Designing a minibinder against the PX domain of sorting nexin-32

The target is the PX domain of human sorting nexin-32.

Target sequence: LQGDSSLQVEISDAVSERDKVKFTVQTKSCLPHFAQTEFSVVRQHEEFIWLHDAYVENEEYAGLIIPPAPPRPDFEASREKLQKLGEGDSSVTREEFAKMKQELEAEYLAIFKKTVAMHEVFLQRLAAHPTLRRDHNFFVFLEYGQDLS

The site combines a largely acidic strand, target Glu10 to Glu17, with a helical surface where target Tyr108, Leu109, Phe112 and Val116 form a hydrophobic patch among charged neighbours.

The starting minibinder has 93 residues: SLRIVVSIPIDLPPGAKYVELTIELEDENGNVLASEPEIYKIPPLETPFDITEKYMRILRKEYPKAEVSYYLELNKKGEIFLNAEAILSEEEQ

Every structure and change in binding here is computed from modelled interfaces rather than measured. Each variant is made from the best design so far, the incumbent, and its substitutions carry forward only if it takes that place. Residues belong to the binder unless marked as the target's.

What happens with serine in place of Glu24, arginine in place of Glu73 and methionine in place of Leu74?

Prediction: The set is harmless, but brings no gain. Arg73 turns a like-charge pairing with target Asp13 into a salt bridge. Met74 keeps leucine's backbone hydrogen bond to target Ala14 and its packing against target Phe112, Lys113 and Val116. Position 24 makes no lasting contact.

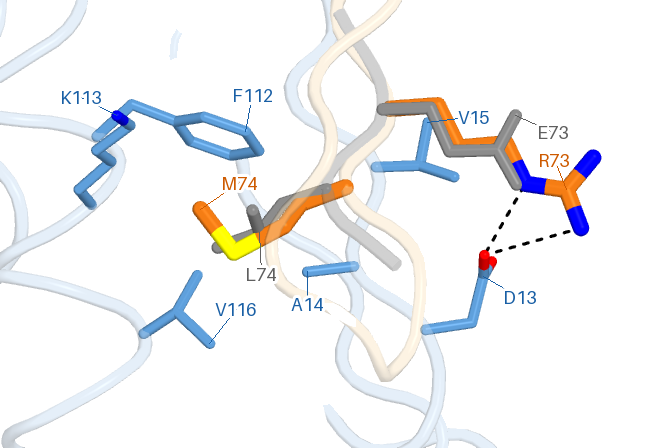
Arg73 and Met74 near target Asp13 and Phe112, with old side chains gray, new ones orange and target residues blue. In every panel, a dashed line is a polar contact in that particular model; a bond that most other predictions lack is treated as absent in the text.

What about lysine in place of Tyr70, arginine in place of Glu73 and methionine in place of Leu74?

Prediction: Modelled affinity increases, and this becomes the incumbent. Arg73 and Met74 behave as before, and Asp11 gains a salt bridge to target Lys113. Position 70 only grazes target Glu17 either way, so its contacts do not explain the gain.

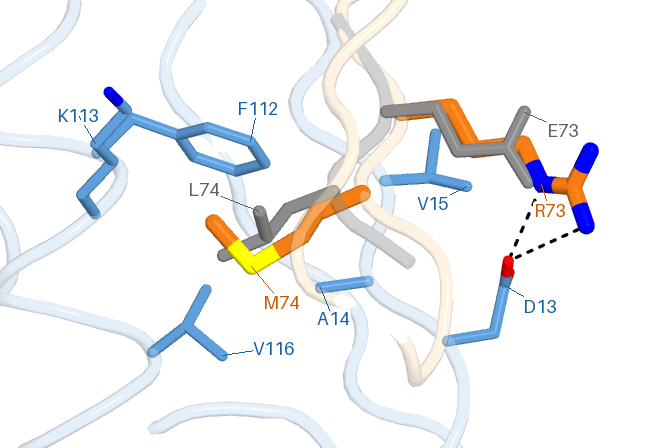
Arg73 and Met74 with target Asp13, Val15, Phe112 and Val116.

How do tryptophan in place of Leu72, aspartate in place of Lys76 and glutamate in place of Ile80 fare?

Prediction: They are very damaging. Loop residue 76 trades its salt bridge with target Glu10 for likely repulsion and loses its backbone bond to target Ser12. Trp72 shifts off target Tyr108, while Glu80 pairs with target Lys113 but leaves target Phe112. Any of these could contribute.

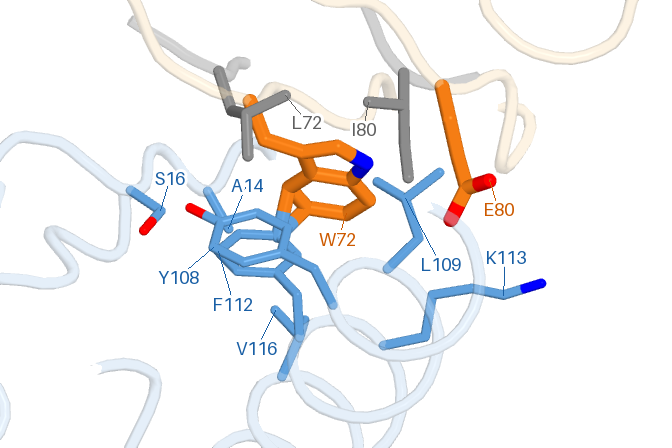
Trp72 and Glu80 with target Tyr108, Phe112 and Lys113.

What follows from valine in place of Ile10 and glutamate in place of Arg73?

Prediction: Expected affinity decreases sharply, with no reliable binding pose. Ile10 touches target Leu109 in the incumbent, and Arg73 pairs with target Asp13. Facing acids may repel, although the starting design docks with Glu73.

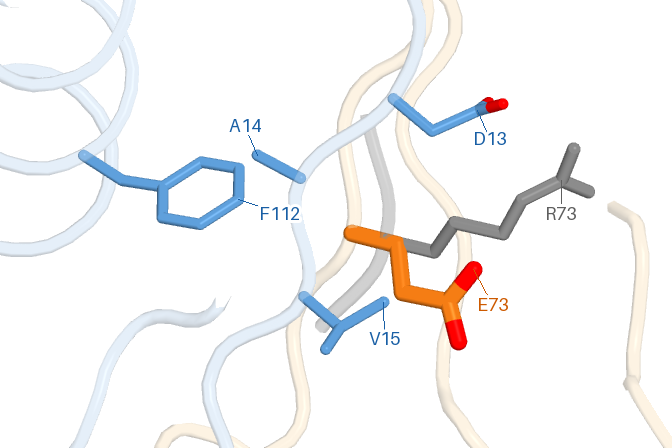
Glutamate in place of Arg73, with target Asp13 and Val15.

And valine in place of Arg73 with tyrosine in place of Met74?

Prediction: This pair is very harmful, leaving the binder's placement uncertain. Valine cannot form the salt bridge to target Asp13, and tyrosine may be too bulky beside target Phe112.

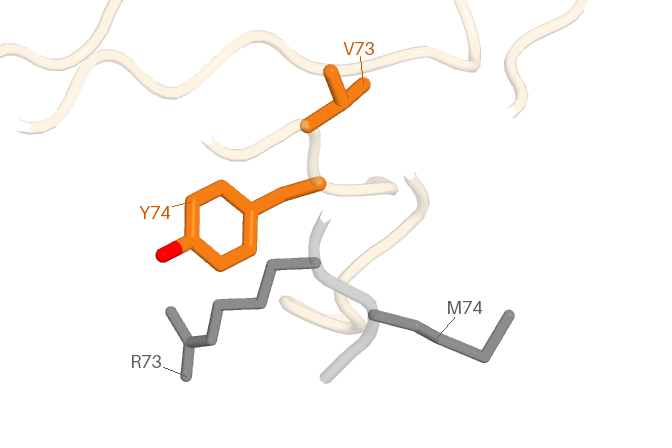
Val73 and Tyr74, with the incumbent overlaid on the variant's pose.

What do tryptophan in place of Phe49 and glutamate in place of Arg73 do?

Prediction: Computed affinity decreases greatly, and no dependable complex emerges. A larger ring may fit poorly where helix residue Phe49 meets target Glu105 and Leu109, but the charge reversal could also be responsible.

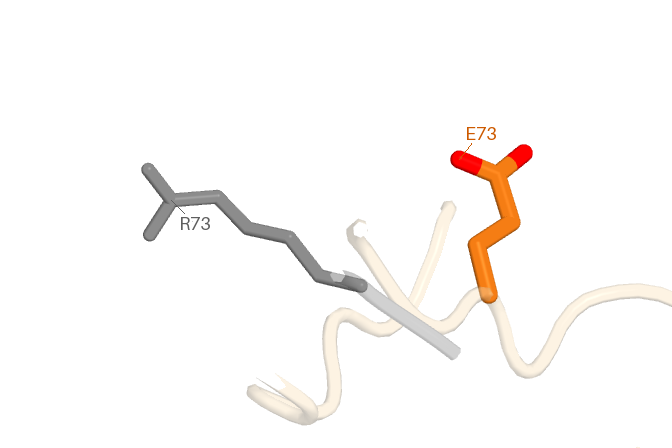
Glutamate in place of Arg73, with the incumbent overlaid on the variant's pose.

How about glutamate in place of Asp11 and isoleucine in place of Met74?

Prediction: The variant is slightly harmful. Glu11 preserves the salt bridge to target Lys113, whereas Ile74 stops touching that lysine and leans on target Ala14. Lys76 also loses its bridge to target Glu10.

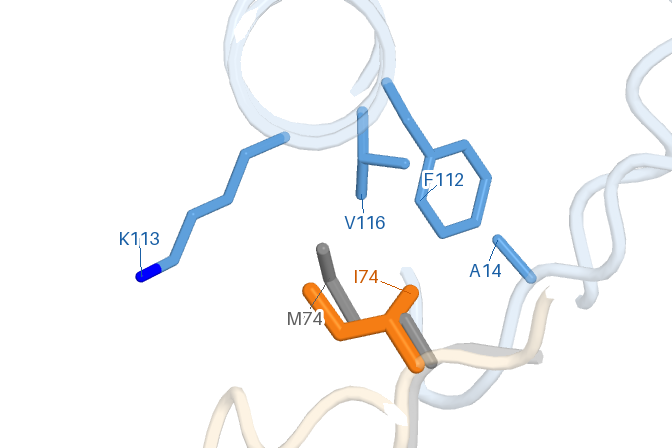
Isoleucine in place of Met74, with target Ala14, Phe112 and Lys113.

What comes of tryptophan in place of both Asp50 and Leu72, plus tyrosine in place of Asn75?

Prediction: Together they are highly damaging. Trp50 replaces a salt bridge to target Lys101 with packing, Trp72 reaches target Glu105, and Tyr75 rests on target Asp13. Ile10, Asp11 and Leu45 lose contacts, suggesting that the added bulk displaces the binder's loops.

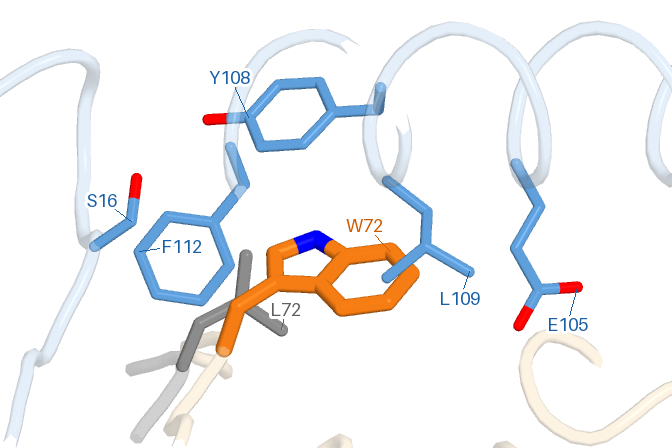
Tryptophan in place of Leu72, with target Glu105, Tyr108 and Phe112.

What happens with glycine in place of Leu45, asparagine in place of Lys65 and isoleucine in place of Met74?

Prediction: Modelled affinity decreases steeply. Gly45 gives up contact with target Ala98, and nearby Thr47 loses packing, perhaps because glycine loosens their loop. Ile74 again misses target Lys113, while position 65 stays off the interface.

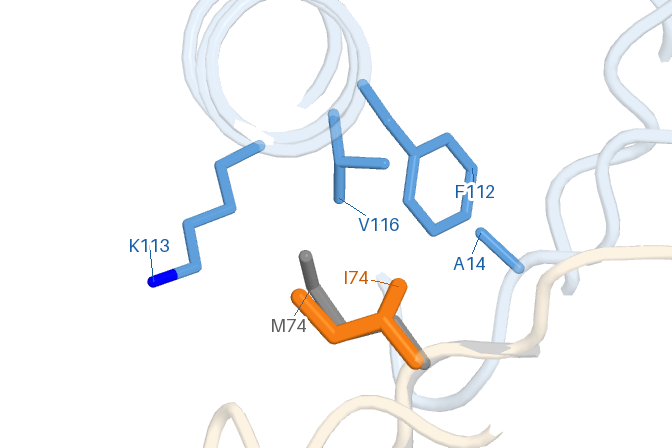
Isoleucine in place of Met74, with target Ala14, Lys113 and Val116.

What about glycine in place of Thr47 and tyrosine in place of Phe49?

Prediction: The pair is tolerated, without gain. Gly47 loses threonine's hydrogen bond to target Glu105, so that bond appears dispensable. Tyr49 still meets target Glu105 but leaves target Leu109, which Ile80 now touches.

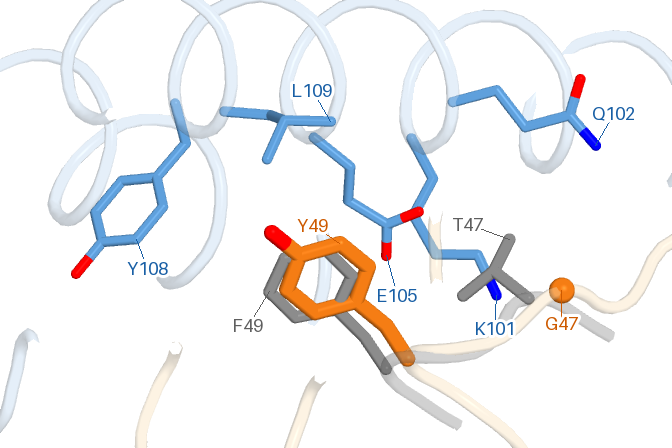
Gly47 and Tyr49 with target Gln102, Glu105 and Leu109.

How do leucine in place of Tyr71, aspartate in place of Met74 and histidine in place of Asn75 fare?

Prediction: They are severely damaging, and the binder cannot be placed reliably. The variant removes the ring lying against target Val15 and Glu17. It also puts a charge where methionine meets the hydrophobic patch, which is probably costly.

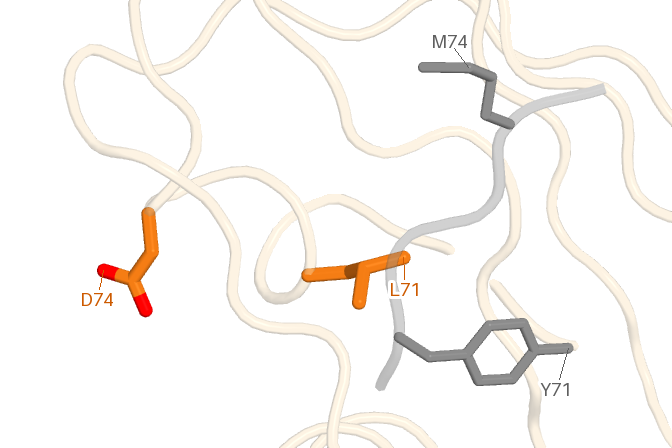
Leu71 and Asp74, with the incumbent overlaid on the variant's pose.

What does arginine in place of Phe49 do alone?

Prediction: Expected affinity decreases. Arg49 gains a salt bridge to target Glu105 but loses target Leu109, and Thr47 loses packing. Since the tolerated tyrosine also leaves that leucine, what matters may be a ring of about this size.

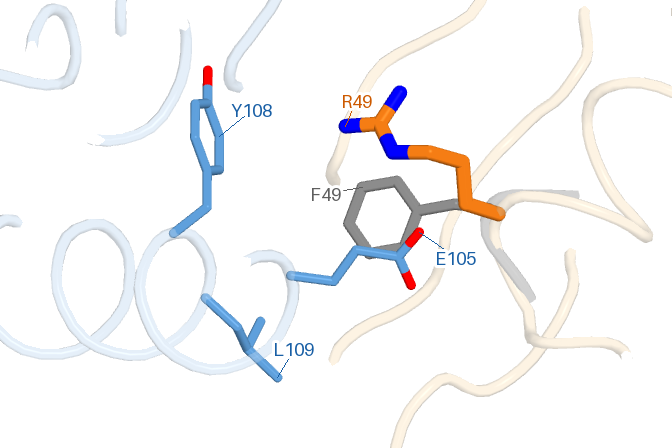
Arginine in place of Phe49, with target Glu105, Tyr108 and Leu109.

And tyrosine in place of Thr47 with glutamine in place of Leu72?

Prediction: Computed affinity is essentially unchanged. Tyr47 moves from target Glu105 toward target Ala98. Gln72 leaves target Tyr108 and Leu109 but keeps the backbone bond to target Ser16 and adds another hydrogen bond there, which may compensate.

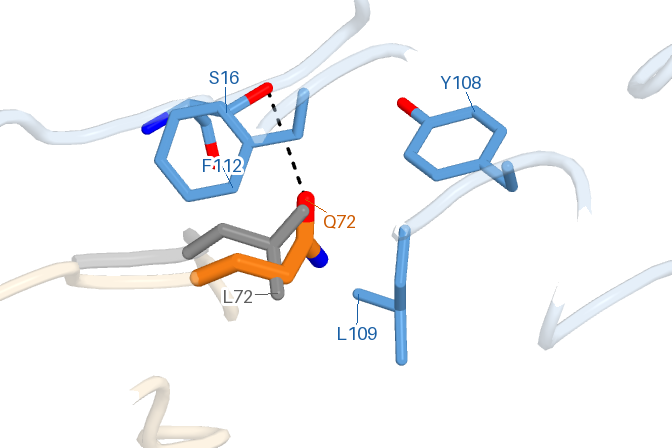
Glutamine in place of Leu72, with target Ser16, Leu109 and Phe112.

What follows from serine in place of Glu24 and arginine in place of Glu85?

Prediction: The pair is advantageous and gives a new incumbent. Strand position 85, previously without a stable partner, forms a salt bridge to target Glu17, which also gains a hydrogen bond from Ser69. Ser24 remains off the interface, though neither substitution is tested alone.

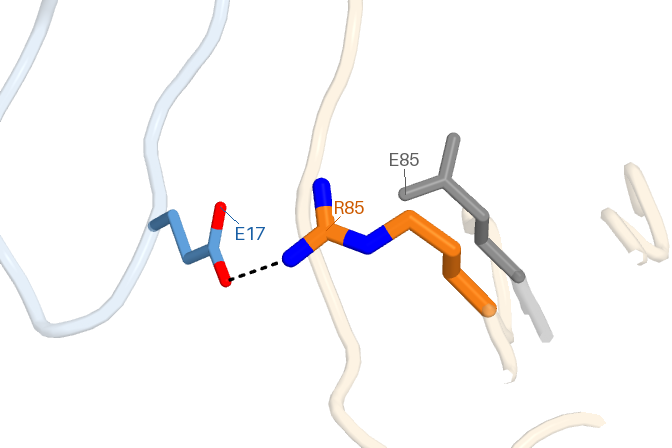
Arginine in place of Glu85, with target Glu17.

What does isoleucine in place of Met74 do alone?

Prediction: It is harmful. The backbone bond to target Ala14 survives, but packing against target Lys113 and Val116 disappears. Isoleucine branches close to the backbone and seems to lack the reach of methionine or leucine.

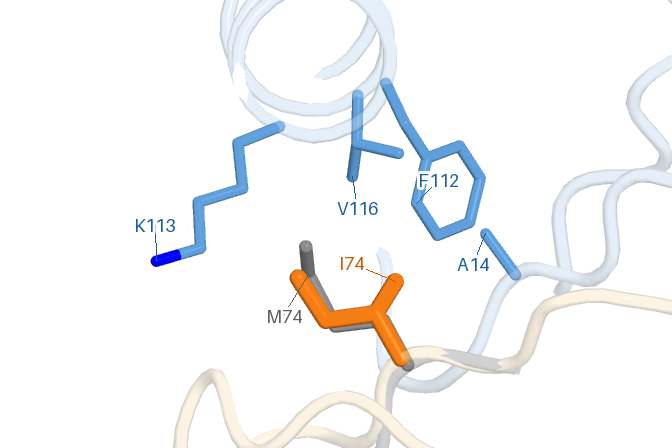
Isoleucine in place of Met74, with target Phe112, Lys113 and Val116.

What does valine in place of Ile10 do alone?

Prediction: It is slightly helpful and joins the incumbent. Both side chains touch target Leu109, so the contacts offer no clear reason. The result does point to Glu73 as the likelier problem when the two are combined.

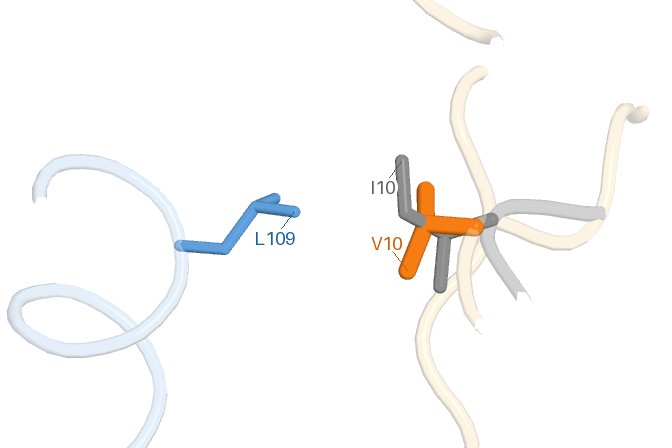
Valine in place of Ile10, with target Leu109.

How about tyrosine in place of Lys76?

Prediction: Modelled affinity holds steady. The salt bridge to target Glu10 goes, but the backbone bond and packing with target Ser12 remain. New bridges from Asp11 to target Lys113 and from Glu67 to target Arg18 may offset the loss.

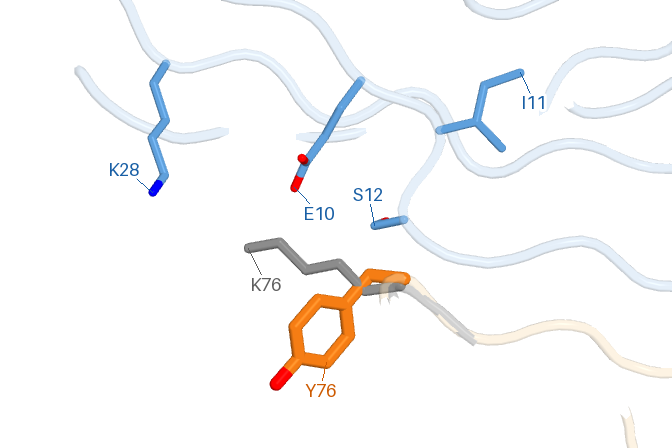
Tyrosine in place of Lys76, with target Glu10 and Ser12.

What comes of histidine in place of Arg73 and asparagine in place of Arg85?

Prediction: The pair is harmless, and the incumbent stays. His73 holds target Asp13 by a hydrogen bond instead of a salt bridge, while Asn85 lets go of target Glu17. Neither arginine appears essential here.

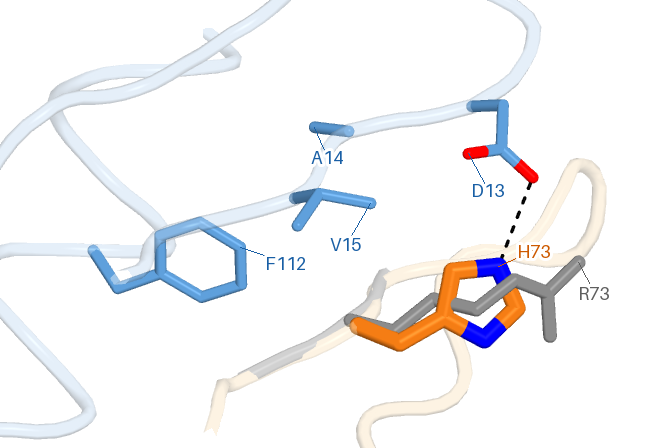
Histidine in place of Arg73, with target Asp13 and Val15.

What happens with tryptophan in place of Asn75?

Prediction: Expected affinity decreases sharply, with no trustworthy pose. Asn75 only brushes target Ser12 and Asp13, but both its neighbours make backbone bonds to the target. A large ring may disrupt that pairing.

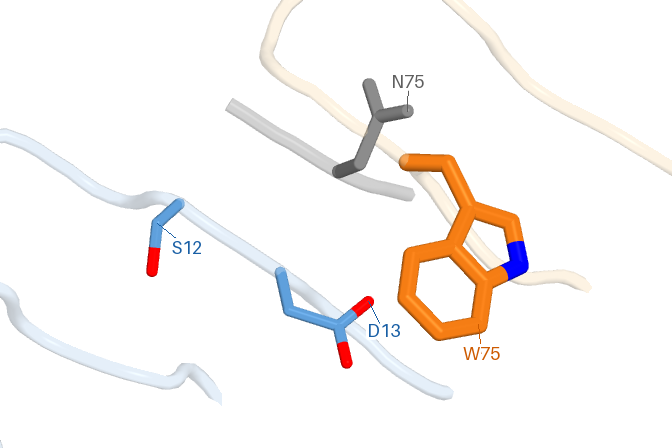
Tryptophan in place of Asn75, with target Ser12 and Asp13.

The best design overall carries Val10, Ser24, Lys70, Arg73, Met74 and Arg85, and its predicted affinity is far above that of the start.

Final sequence: SLRIVVSIPVDLPPGAKYVELTISLEDENGNVLASEPEIYKIPPLETPFDITEKYMRILRKEYPKAEVSKYLRMNKKGEIFLNARAILSEEEQ

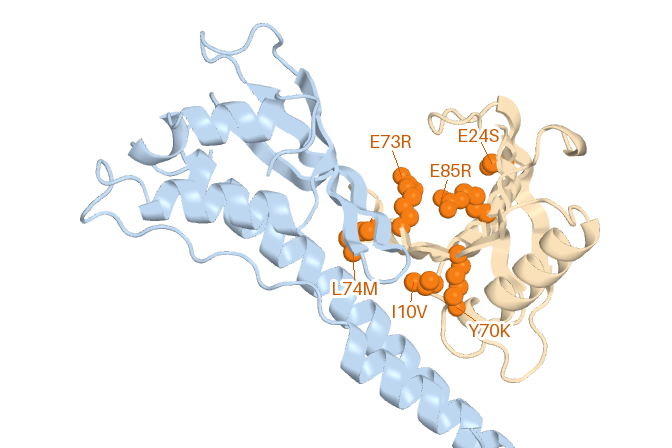
The final complex, with the target pale blue, the binder pale orange and side chains that differ from the start as orange spheres.

The predictions favor a binder strand that pairs with the target's, through backbone bonds from positions 72, 74 and 76 to target Ser16, Ala14 and Ser12. Toward the hydrophobic patch, they favor methionine or leucine at 74, leucine at 72 (glutamine is tolerated), valine at 10 and phenylalanine or tyrosine at 49. Along the acidic strand, the best design uses Tyr71 and positive residues at 73, 76 and 85, although each of those salt bridges can be spared in some variant.

Single substitutions argue against isoleucine at 74, arginine at 49 and tryptophan at 75. With less certainty, combined substitutions argue against acids at 73, 74, 76 and 80, oversized rings at 49, 72 and 74, and glycine at 45.